Fitting an antibody to an XRE family regulator

An arginine sits near the end of a helix on this target, just after a lysine and an aspartate, offering a long, greasy stalk and a positively charged tip. It belongs to an XRE family transcriptional regulator from Brevundimonas (the sequence may cover only one domain), and the binder facing it is an antibody Fv.

Target: MCEISRMTQTEICEKSTLAKALKDRVGISTSYAHEIAHGQRTPSLRLAVKIEQVLGIAPARWVSPANDTSPASEAA

Starting design: VH: EVQLQQSGAELVKPGASVKLSCTASGFTSTYQPMHWVKQRPEQGLEWIGRIDIGSGNTKYDPKFQGKATITADTSSNTAYLQLSSLTSEDTAVYYCARGVAFEYWGQGTTLTVSS VL: DIVLTQSQKFMSTSVGDRVSVTCKASQNVNNALAWYQQKPGQSPKALIYSASTRFSGVPDRFTGSGSGTDFTLTISNVQSEDLAEYFCQQGRSSLTTFGGGTKLEIK

A model of the two together, with the target as the first chain:
Amino acid sequence: MCEISRMTQTEICEKSTLAKALKDRVGISTSYAHEIAHGQRTPSLRLAVKIEQVLGIAPARWVSPANDTSPASEAA
Amino acid sequence: EVQLQQSGAELVKPGASVKLSCTASGFTSTYQPMHWVKQRPEQGLEWIGRIDIGSGNTKYDPKFQGKATITADTSSNTAYLQLSSLTSEDTAVYYCARGVAFEYWGQGTTLTVSS
Amino acid sequence: DIVLTQSQKFMSTSVGDRVSVTCKASQNVNNALAWYQQKPGQSPKALIYSASTRFSGVPDRFTGSGSGTDFTLTISNVQSEDLAEYFCQQGRSSLTTFGGGTKLEIK
Repeated sequence: MCEISRMTQTEICEKSTLAKALKDRVGISTSYAHEIAHGQRTPSLRLAVKIEQVLGIAPARWVSPANDTSPASEAA
Repeated sequence: EVQLQQSGAELVKPGASVKLSCTASGFTSTYQPMHWVKQRPEQGLEWIGRIDIGSGNTKYDPKFQGKATITADTSSNTAYLQLSSLTSEDTAVYYCARGVAFEYWGQGTTLTVSS
Repeated sequence: DIVLTQSQKFMSTSVGDRVSVTCKASQNVNNALAWYQQKPGQSPKALIYSASTRFSGVPDRFTGSGSGTDFTLTISNVQSEDLAEYFCQQGRSSLTTFGGGTKLEIK
């Protein structure tokens, strides 16, 4: 695995705080929050709207393609 | 490494408008929210609002509706805070902060509104 | 609006001591509470999020505790560089708010 420690550290921090915010402020389970924050699952449209209302992240972030974090289930 | 760089101090007259800037550098994404926070010496910290730099979507504290306008330039990863119809109540330090947990803060911009 | 009250505006302590800064919310904020440190002449620095989770690089002597409405930031083994104002912040509502701050002085 290629090591890009400085930029990766910032991304790790932001994903960790996002997962915690999804759990504690939006109110979803710990595992679901982790999966969303790490791009392993896509929130439903209803949840994505709630995430924007609470956290300020636009729903388009969760939708492929472009420069957002794509869920693992999105086709390449 | 990562940085939020804010524009310089401003001295402006009542009734004018001013546009403050905050440029994020060293970050690999644009999808984290950018916030603006006002600090007056005896008033503590007040959240003004936030923007998703990528989409331009905003939310404001109602106290700043009509006073503040937050915009962004995605290509330069810069957020702006425009304050209109300035009064002495607008004299403050203004911070930008990034992230859902306000993980990163700019150095602050001092705005002085004086005749 | 959710009001956060830091009842002690000013606290004084000595190096090596243990001090606790309190924050009380007017409504339940679950664990959606953060703590910030602002040293004189500097911008705020994030210390704690989600009530008790330290940001990377924050010393172990800073601990956050509490949930719901009553929260505490505890600084053990206080150091001279801990001279700062400490603010709590709630993220439970879409209109995030800050506490009024607690200034910590080191004798």

Every structure here is a model, and every effect on binding is a computational judgment of the predicted interface, with nothing measured. Numbering runs sequentially along each chain. Binder residues carry a VH or VL label, and unlabelled residues belong to the target.

In the starting model, that arginine, R25, hydrogen bonds to the backbones of VH V100 and VL G91. The V100 side chain of VH nestles among T17, L18, A21, L55 and I57, while VH R98 forms a salt bridge with E14. Each mutant is made from the running best and compared with it.

When introduced into this binder, Y to Q at position 31 of VH is predicted to impair binding severely. The tyrosine, in CDR-H1, lies against R61, whereas the glutamine mutant finds no reliable placement on the target. An aromatic ring gives an arginine a broad face to rest on, and a thin, flexible amide is probably a poor substitute.

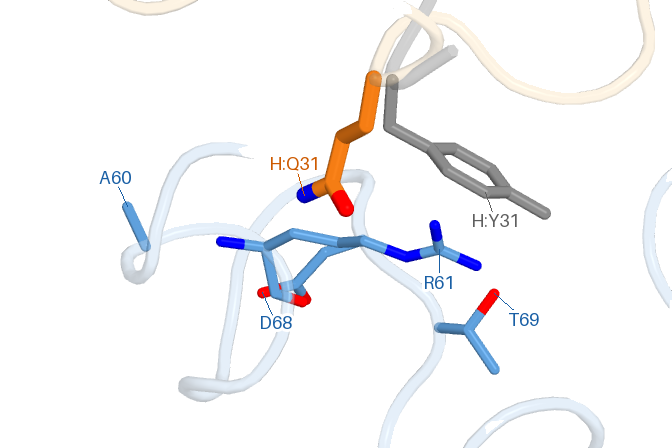
Y to Q at VH 31, overlaid on the earlier pose near A60, R61, D68 and T69, with the old side chain gray, the new one orange and target residues blue. Here and below, any dashes link polar atoms that lie close in one sampled model; some don't hold up in repeat predictions, and the text doesn't count them.

If the binder is edited by N to Y at position 30 of VL, it is expected to bind much less strongly. This CDR-L1 asparagine only grazes D24, yet with tyrosine there the model cannot settle on a docked arrangement. The ring may be too bulky for this edge, though so faint an original contact explains little.

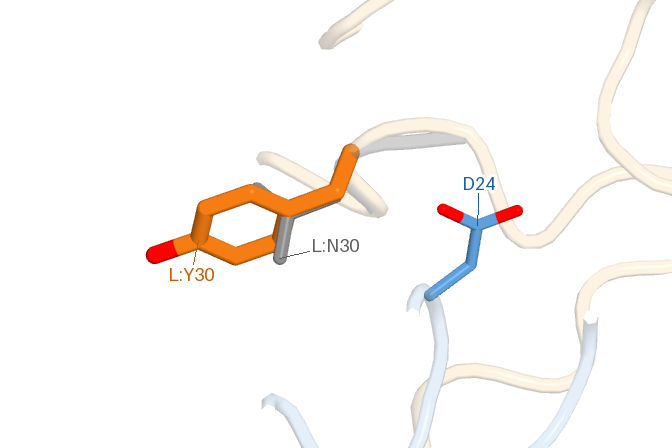
N to Y at VL 30, overlaid on the earlier pose beside D24.

Against the target, the form with R to L at position 92 of VL is predicted to perform better than the running best. The CDR-L3 arginine brushes R25, putting like charges close together, while the leucine lightly touches V54. Elsewhere, VL F55 gains contact with C13 and VH R50 loses its packing against L55. Since leucine adds so little contact of its own, relief of charge repulsion is a plausible reason. The edit is carried forward.

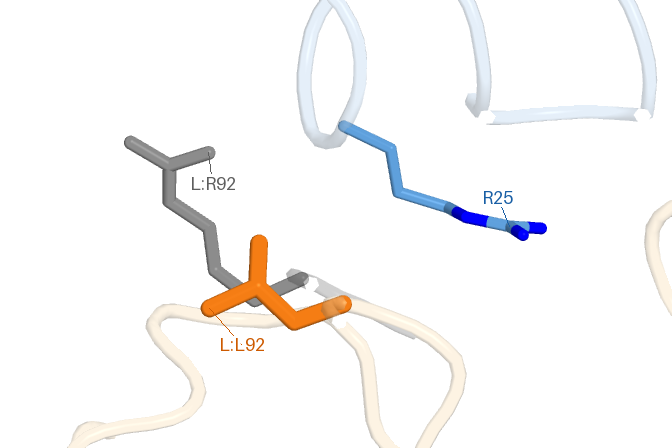
R to L at VL 92, shown with R25.

Introducing T to I at position 28 of VH impairs predicted binding. Both side chains sit against E11 from CDR-H1, but in the mutant VH Q32 lets go of E14 and VH Y104 lets go of T10. Trading a hydroxyl for more hydrocarbon may suit this acidic patch poorly and unsettle the neighbors. The threonine stays.

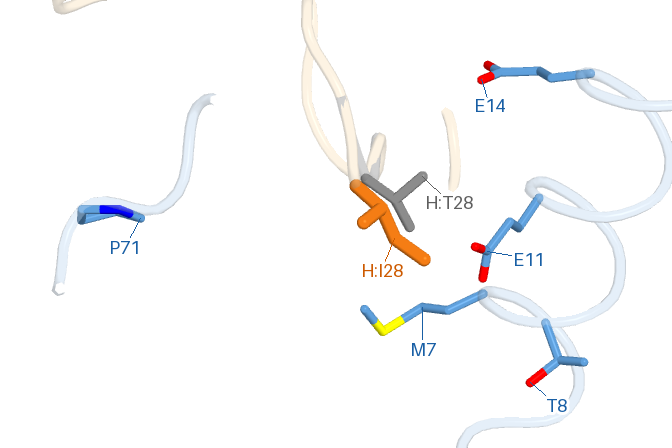
T to I at VH 28, with M7, T8, E11 and E14 nearby.

Edited by D to N at position 52 of VH, the binder is expected to hold the target more strongly. Both residues rest against A58 from CDR-H2, but the hydrogen bond moves from the backbone of A58 to that of G56. Asparagine can donate to a backbone carbonyl, which a charged aspartate cannot, and that may suit this target loop. VH Y31 also picks up A60, VH N57 trades its hydrogen bond to E52 for plain contact, and VH V100 loses L18. This mutant becomes the running best.

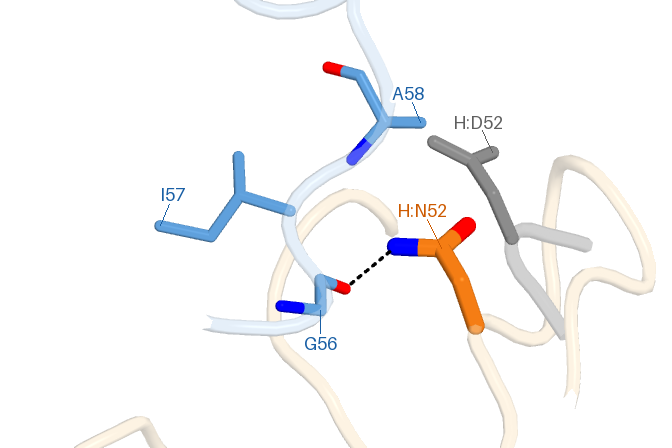
D to N at VH 52, beside G56, I57 and A58.

The form with Y to R at position 31 of VH performs far worse than the running best in the prediction. By now the tyrosine lies against A60 and R61 and hydrogen bonds to S64. Arginine keeps only the contact with R61, a residue of its own charge. Taken with the glutamine mutant, this suggests that a long polar side chain cannot replace the ring.

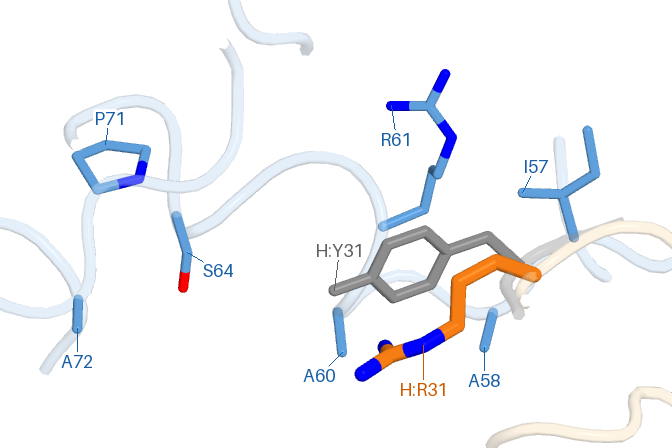
Y to R at VH 31, facing A58, A60, R61 and S64.

When introduced, R to E at position 50 of VH sharply impairs modelled binding. The CDR-H2 arginine hydrogen bonds to the backbones of E52 and Q53 and leans on G56. Glutamate hardly reaches G56, the binder shifts on the target, and VH N57 parts from E52. Backbone carbonyls at the end of a helix welcome a positive hydrogen bond donor, so an acid probably offers the opposite of what this spot needs.

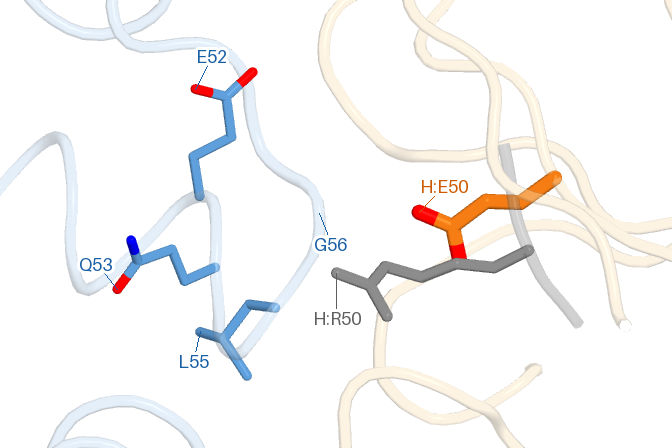
R to E at VH 50, with E52, Q53, L55 and G56.

With Y to K at position 49 of VL, the binder is predicted to bind far less strongly. Although it is a framework residue, the tyrosine covers S16, T17 and K20, and the lysine mutant yields no trustworthy pose. The likely cost is twofold: a flat surface disappears, and a positive charge arrives next to K20.

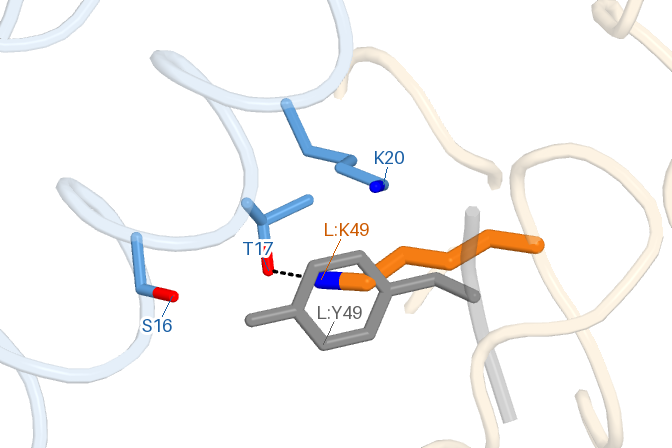
Y to K at VL 49, shown with S16, T17 and K20.

The form combining T to D at position 53 of VL with G to Q at position 91 of VL is predicted to outperform the running best. In CDR-L2, the threonine only skims K20, while the aspartate makes a salt bridge with it. In CDR-L3, the glutamine keeps glycine's backbone hydrogen bond to R25 and adds a side chain for that arginine to lie against. VH Q32 loses contact with E14. Both edits make chemical sense, but neither is tested alone, so the credit cannot be divided. Both are carried forward.

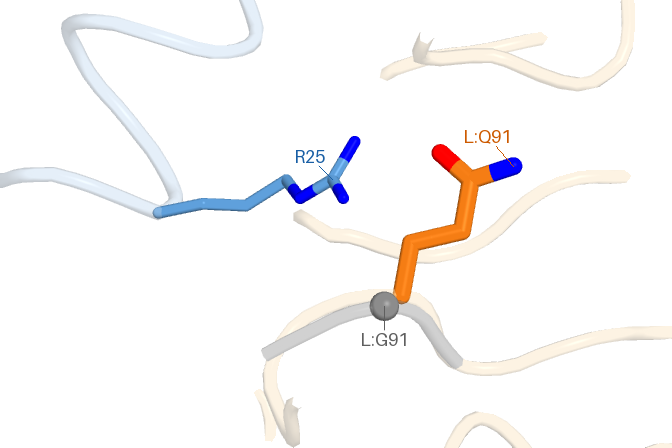
G to Q at VL 91, next to R25.

Introducing S to T at position 55 of VH has essentially no effect on predicted binding. Either residue sits in CDR-H2 at the fringe of E52 and A58, and the added methyl group appears to find nothing to do. The serine stays.

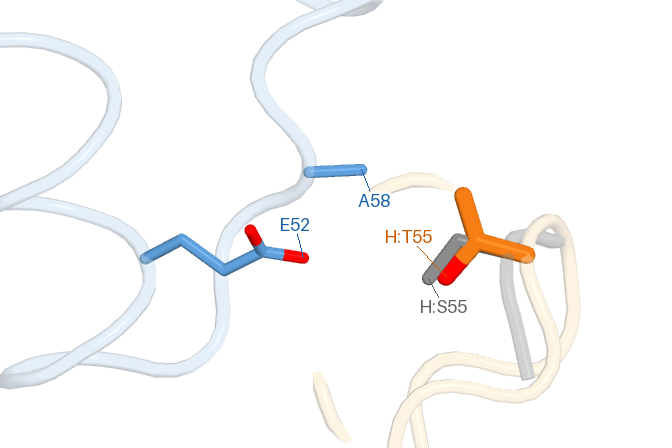
S to T at VH 55, near E52 and A58.

If edited by N to Y at position 57 of VH, the binder is expected to bind about as strongly as before. The tyrosine rests against E52 just as the CDR-H2 asparagine does. There seems to be room for a ring but no new partner for it, and the edit is not kept.

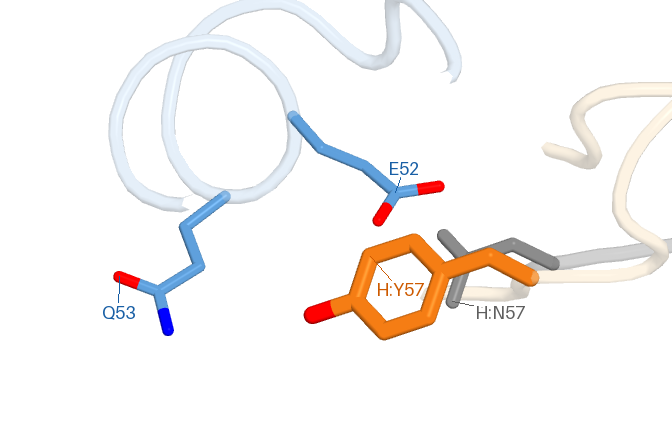
N to Y at VH 57, beside E52 and Q53.

The form with N to S at position 57 of VH and Q to D at position 91 of VL is computed to be on a par with the running best. The serine hydrogen bonds to E52, where asparagine simply touches it. The aspartate keeps glutamine's backbone bond and packing with R25 and adds a salt bridge. These attractive contacts bring no clear gain, perhaps because polar groups must give up water to make them, or because one edit offsets the other. Neither is kept.

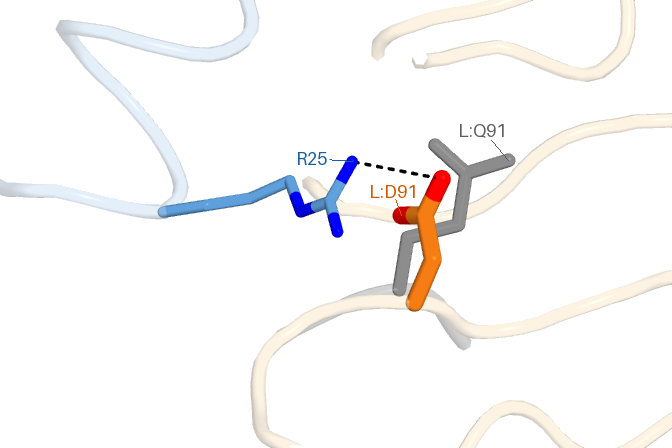
Q to D at VL 91, shown with R25.

When introduced, F to Y at position 27 of VH impairs predicted binding. The CDR-H1 phenylalanine lies against T10, and tyrosine keeps that contact while also reaching E11. The contacts alone do not explain the decline, though the added hydroxyl may be awkward to accommodate here.

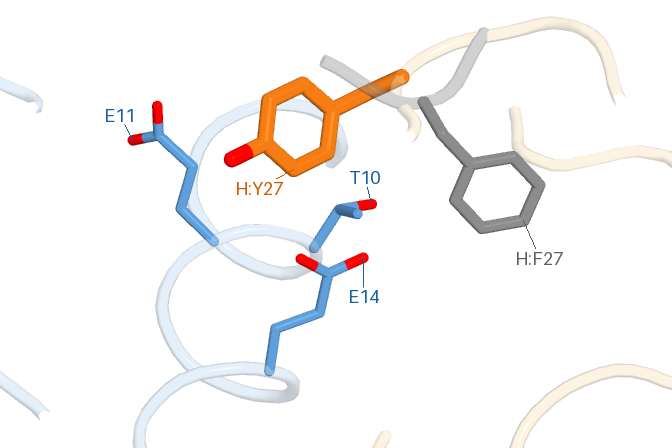
F to Y at VH 27, with T10, E11 and E14.

Edited by Y to F at position 104 of VH, the binder is expected to bind roughly as strongly. Both rings sit against T10 from CDR-H3, and VH Q32 regains E14 in the mutant. The hydroxyl looks dispensable at this position, but removing it brings no advantage, so the tyrosine stays.

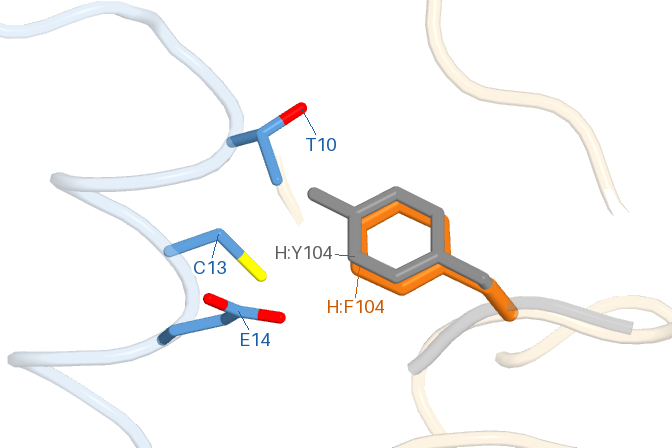
Y to F at VH 104, near T10, C13 and E14.

The form with N to H at position 52 of VH and S to A at position 50 of VL is predicted to perform far worse than the running best. Histidine still touches A58 but lacks asparagine's hydrogen bond to the G56 backbone. Alanine, in CDR-L2, still touches K20 but cannot make serine's hydrogen bond to D24. In addition, VH P33 leaves G56, VH R50 loses its bond to the Q53 backbone, and VH N57 leaves E52. The spreading losses suggest that histidine crowds CDR-H2, but either edit could be responsible for the drop.

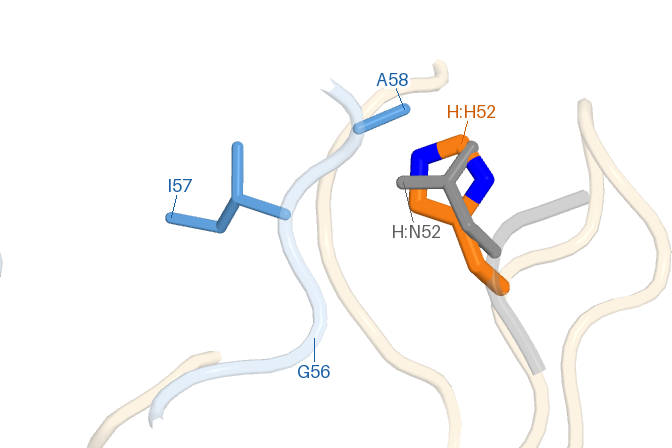
N to H at VH 52, beside G56, I57 and A58.

Introduced together, F to H at position 27 of VH and V to P at position 100 of VH greatly impair modelled binding. Histidine gives up phenylalanine's hold on T10 and finds no stable replacement. Proline, in CDR-H3, retains L55, I57 and the backbone bond to R25, but drops T17 and A21. VH A101 and VH E103 lose their packing and hydrogen bond with T17, respectively, and VH R50 loses its bond to the Q53 backbone. New contacts between VH Y31 and A58, including a backbone hydrogen bond, do not make up for this. Proline may reshape the loop, although its effect cannot be separated from that of the histidine.

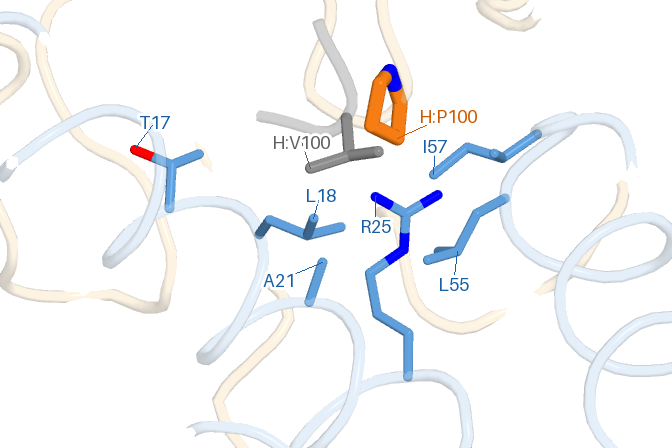
V to P at VH 100, among T17, L18, A21, R25, L55 and I57.

The best design overall carries D to N at position 52 of VH, along with T to D at position 53, G to Q at position 91 and R to L at position 92 of VL. It is predicted to bind far better than the starting design, with moderate confidence in the modelled interface.

Final design: VH: EVQLQQSGAELVKPGASVKLSCTASGFTSTYQPMHWVKQRPEQGLEWIGRINIGSGNTKYDPKFQGKATITADTSSNTAYLQLSSLTSEDTAVYYCARGVAFEYWGQGTTLTVSS VL: DIVLTQSQKFMSTSVGDRVSVTCKASQNVNNALAWYQQKPGQSPKALIYSASDRFSGVPDRFTGSGSGTDFTLTISNVQSEDLAEYFCQQQLSSLTTFGGGTKLEIK

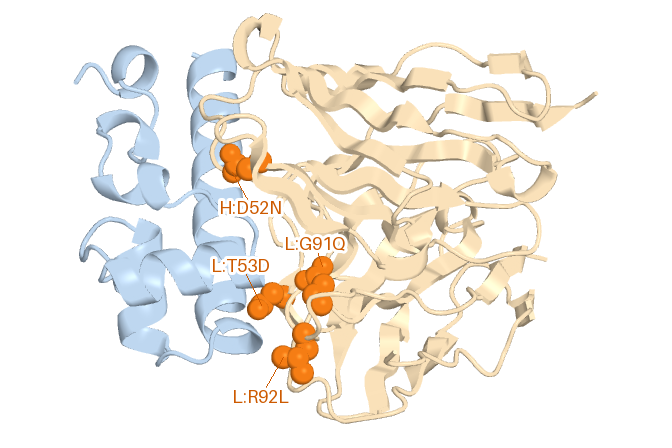
The whole final complex, with the target pale blue, the binder pale orange and the side chains that differ from the start as orange spheres.

So what does this target want? The predictions favor aromatic rings against its helices: tyrosine at VH 31 by A60, R61 and S64, tyrosine at VL 49 over S16, T17 and K20, and phenylalanine at VH 27 on T10. Around the target stretch from E52 to G56, they favor hydrogen bond donors for the backbone, with arginine at VH 50 and asparagine at VH 52. Near the basic residues, they favor leucine over arginine at VL 92 and, as a pair, aspartate at VL 53 facing K20 with glutamine at VL 91 against R25.

The models also rest on valine at VH 100 in the patch formed by T17, A21, L55 and I57, serine at VL 50 bonded to D24, and arginine at VH 98 paired with E14, though none of these is tested alone. VH 55, 57 and 104 tolerate the substitutions tried without gaining from them. The predictions argue against positive charge near K20, R25 or R61, an acid at VH 50, flexible side chains in place of the tyrosines at VH 31 and VL 49, isoleucine at VH 28, and tyrosine at either VH 27 or VL 30.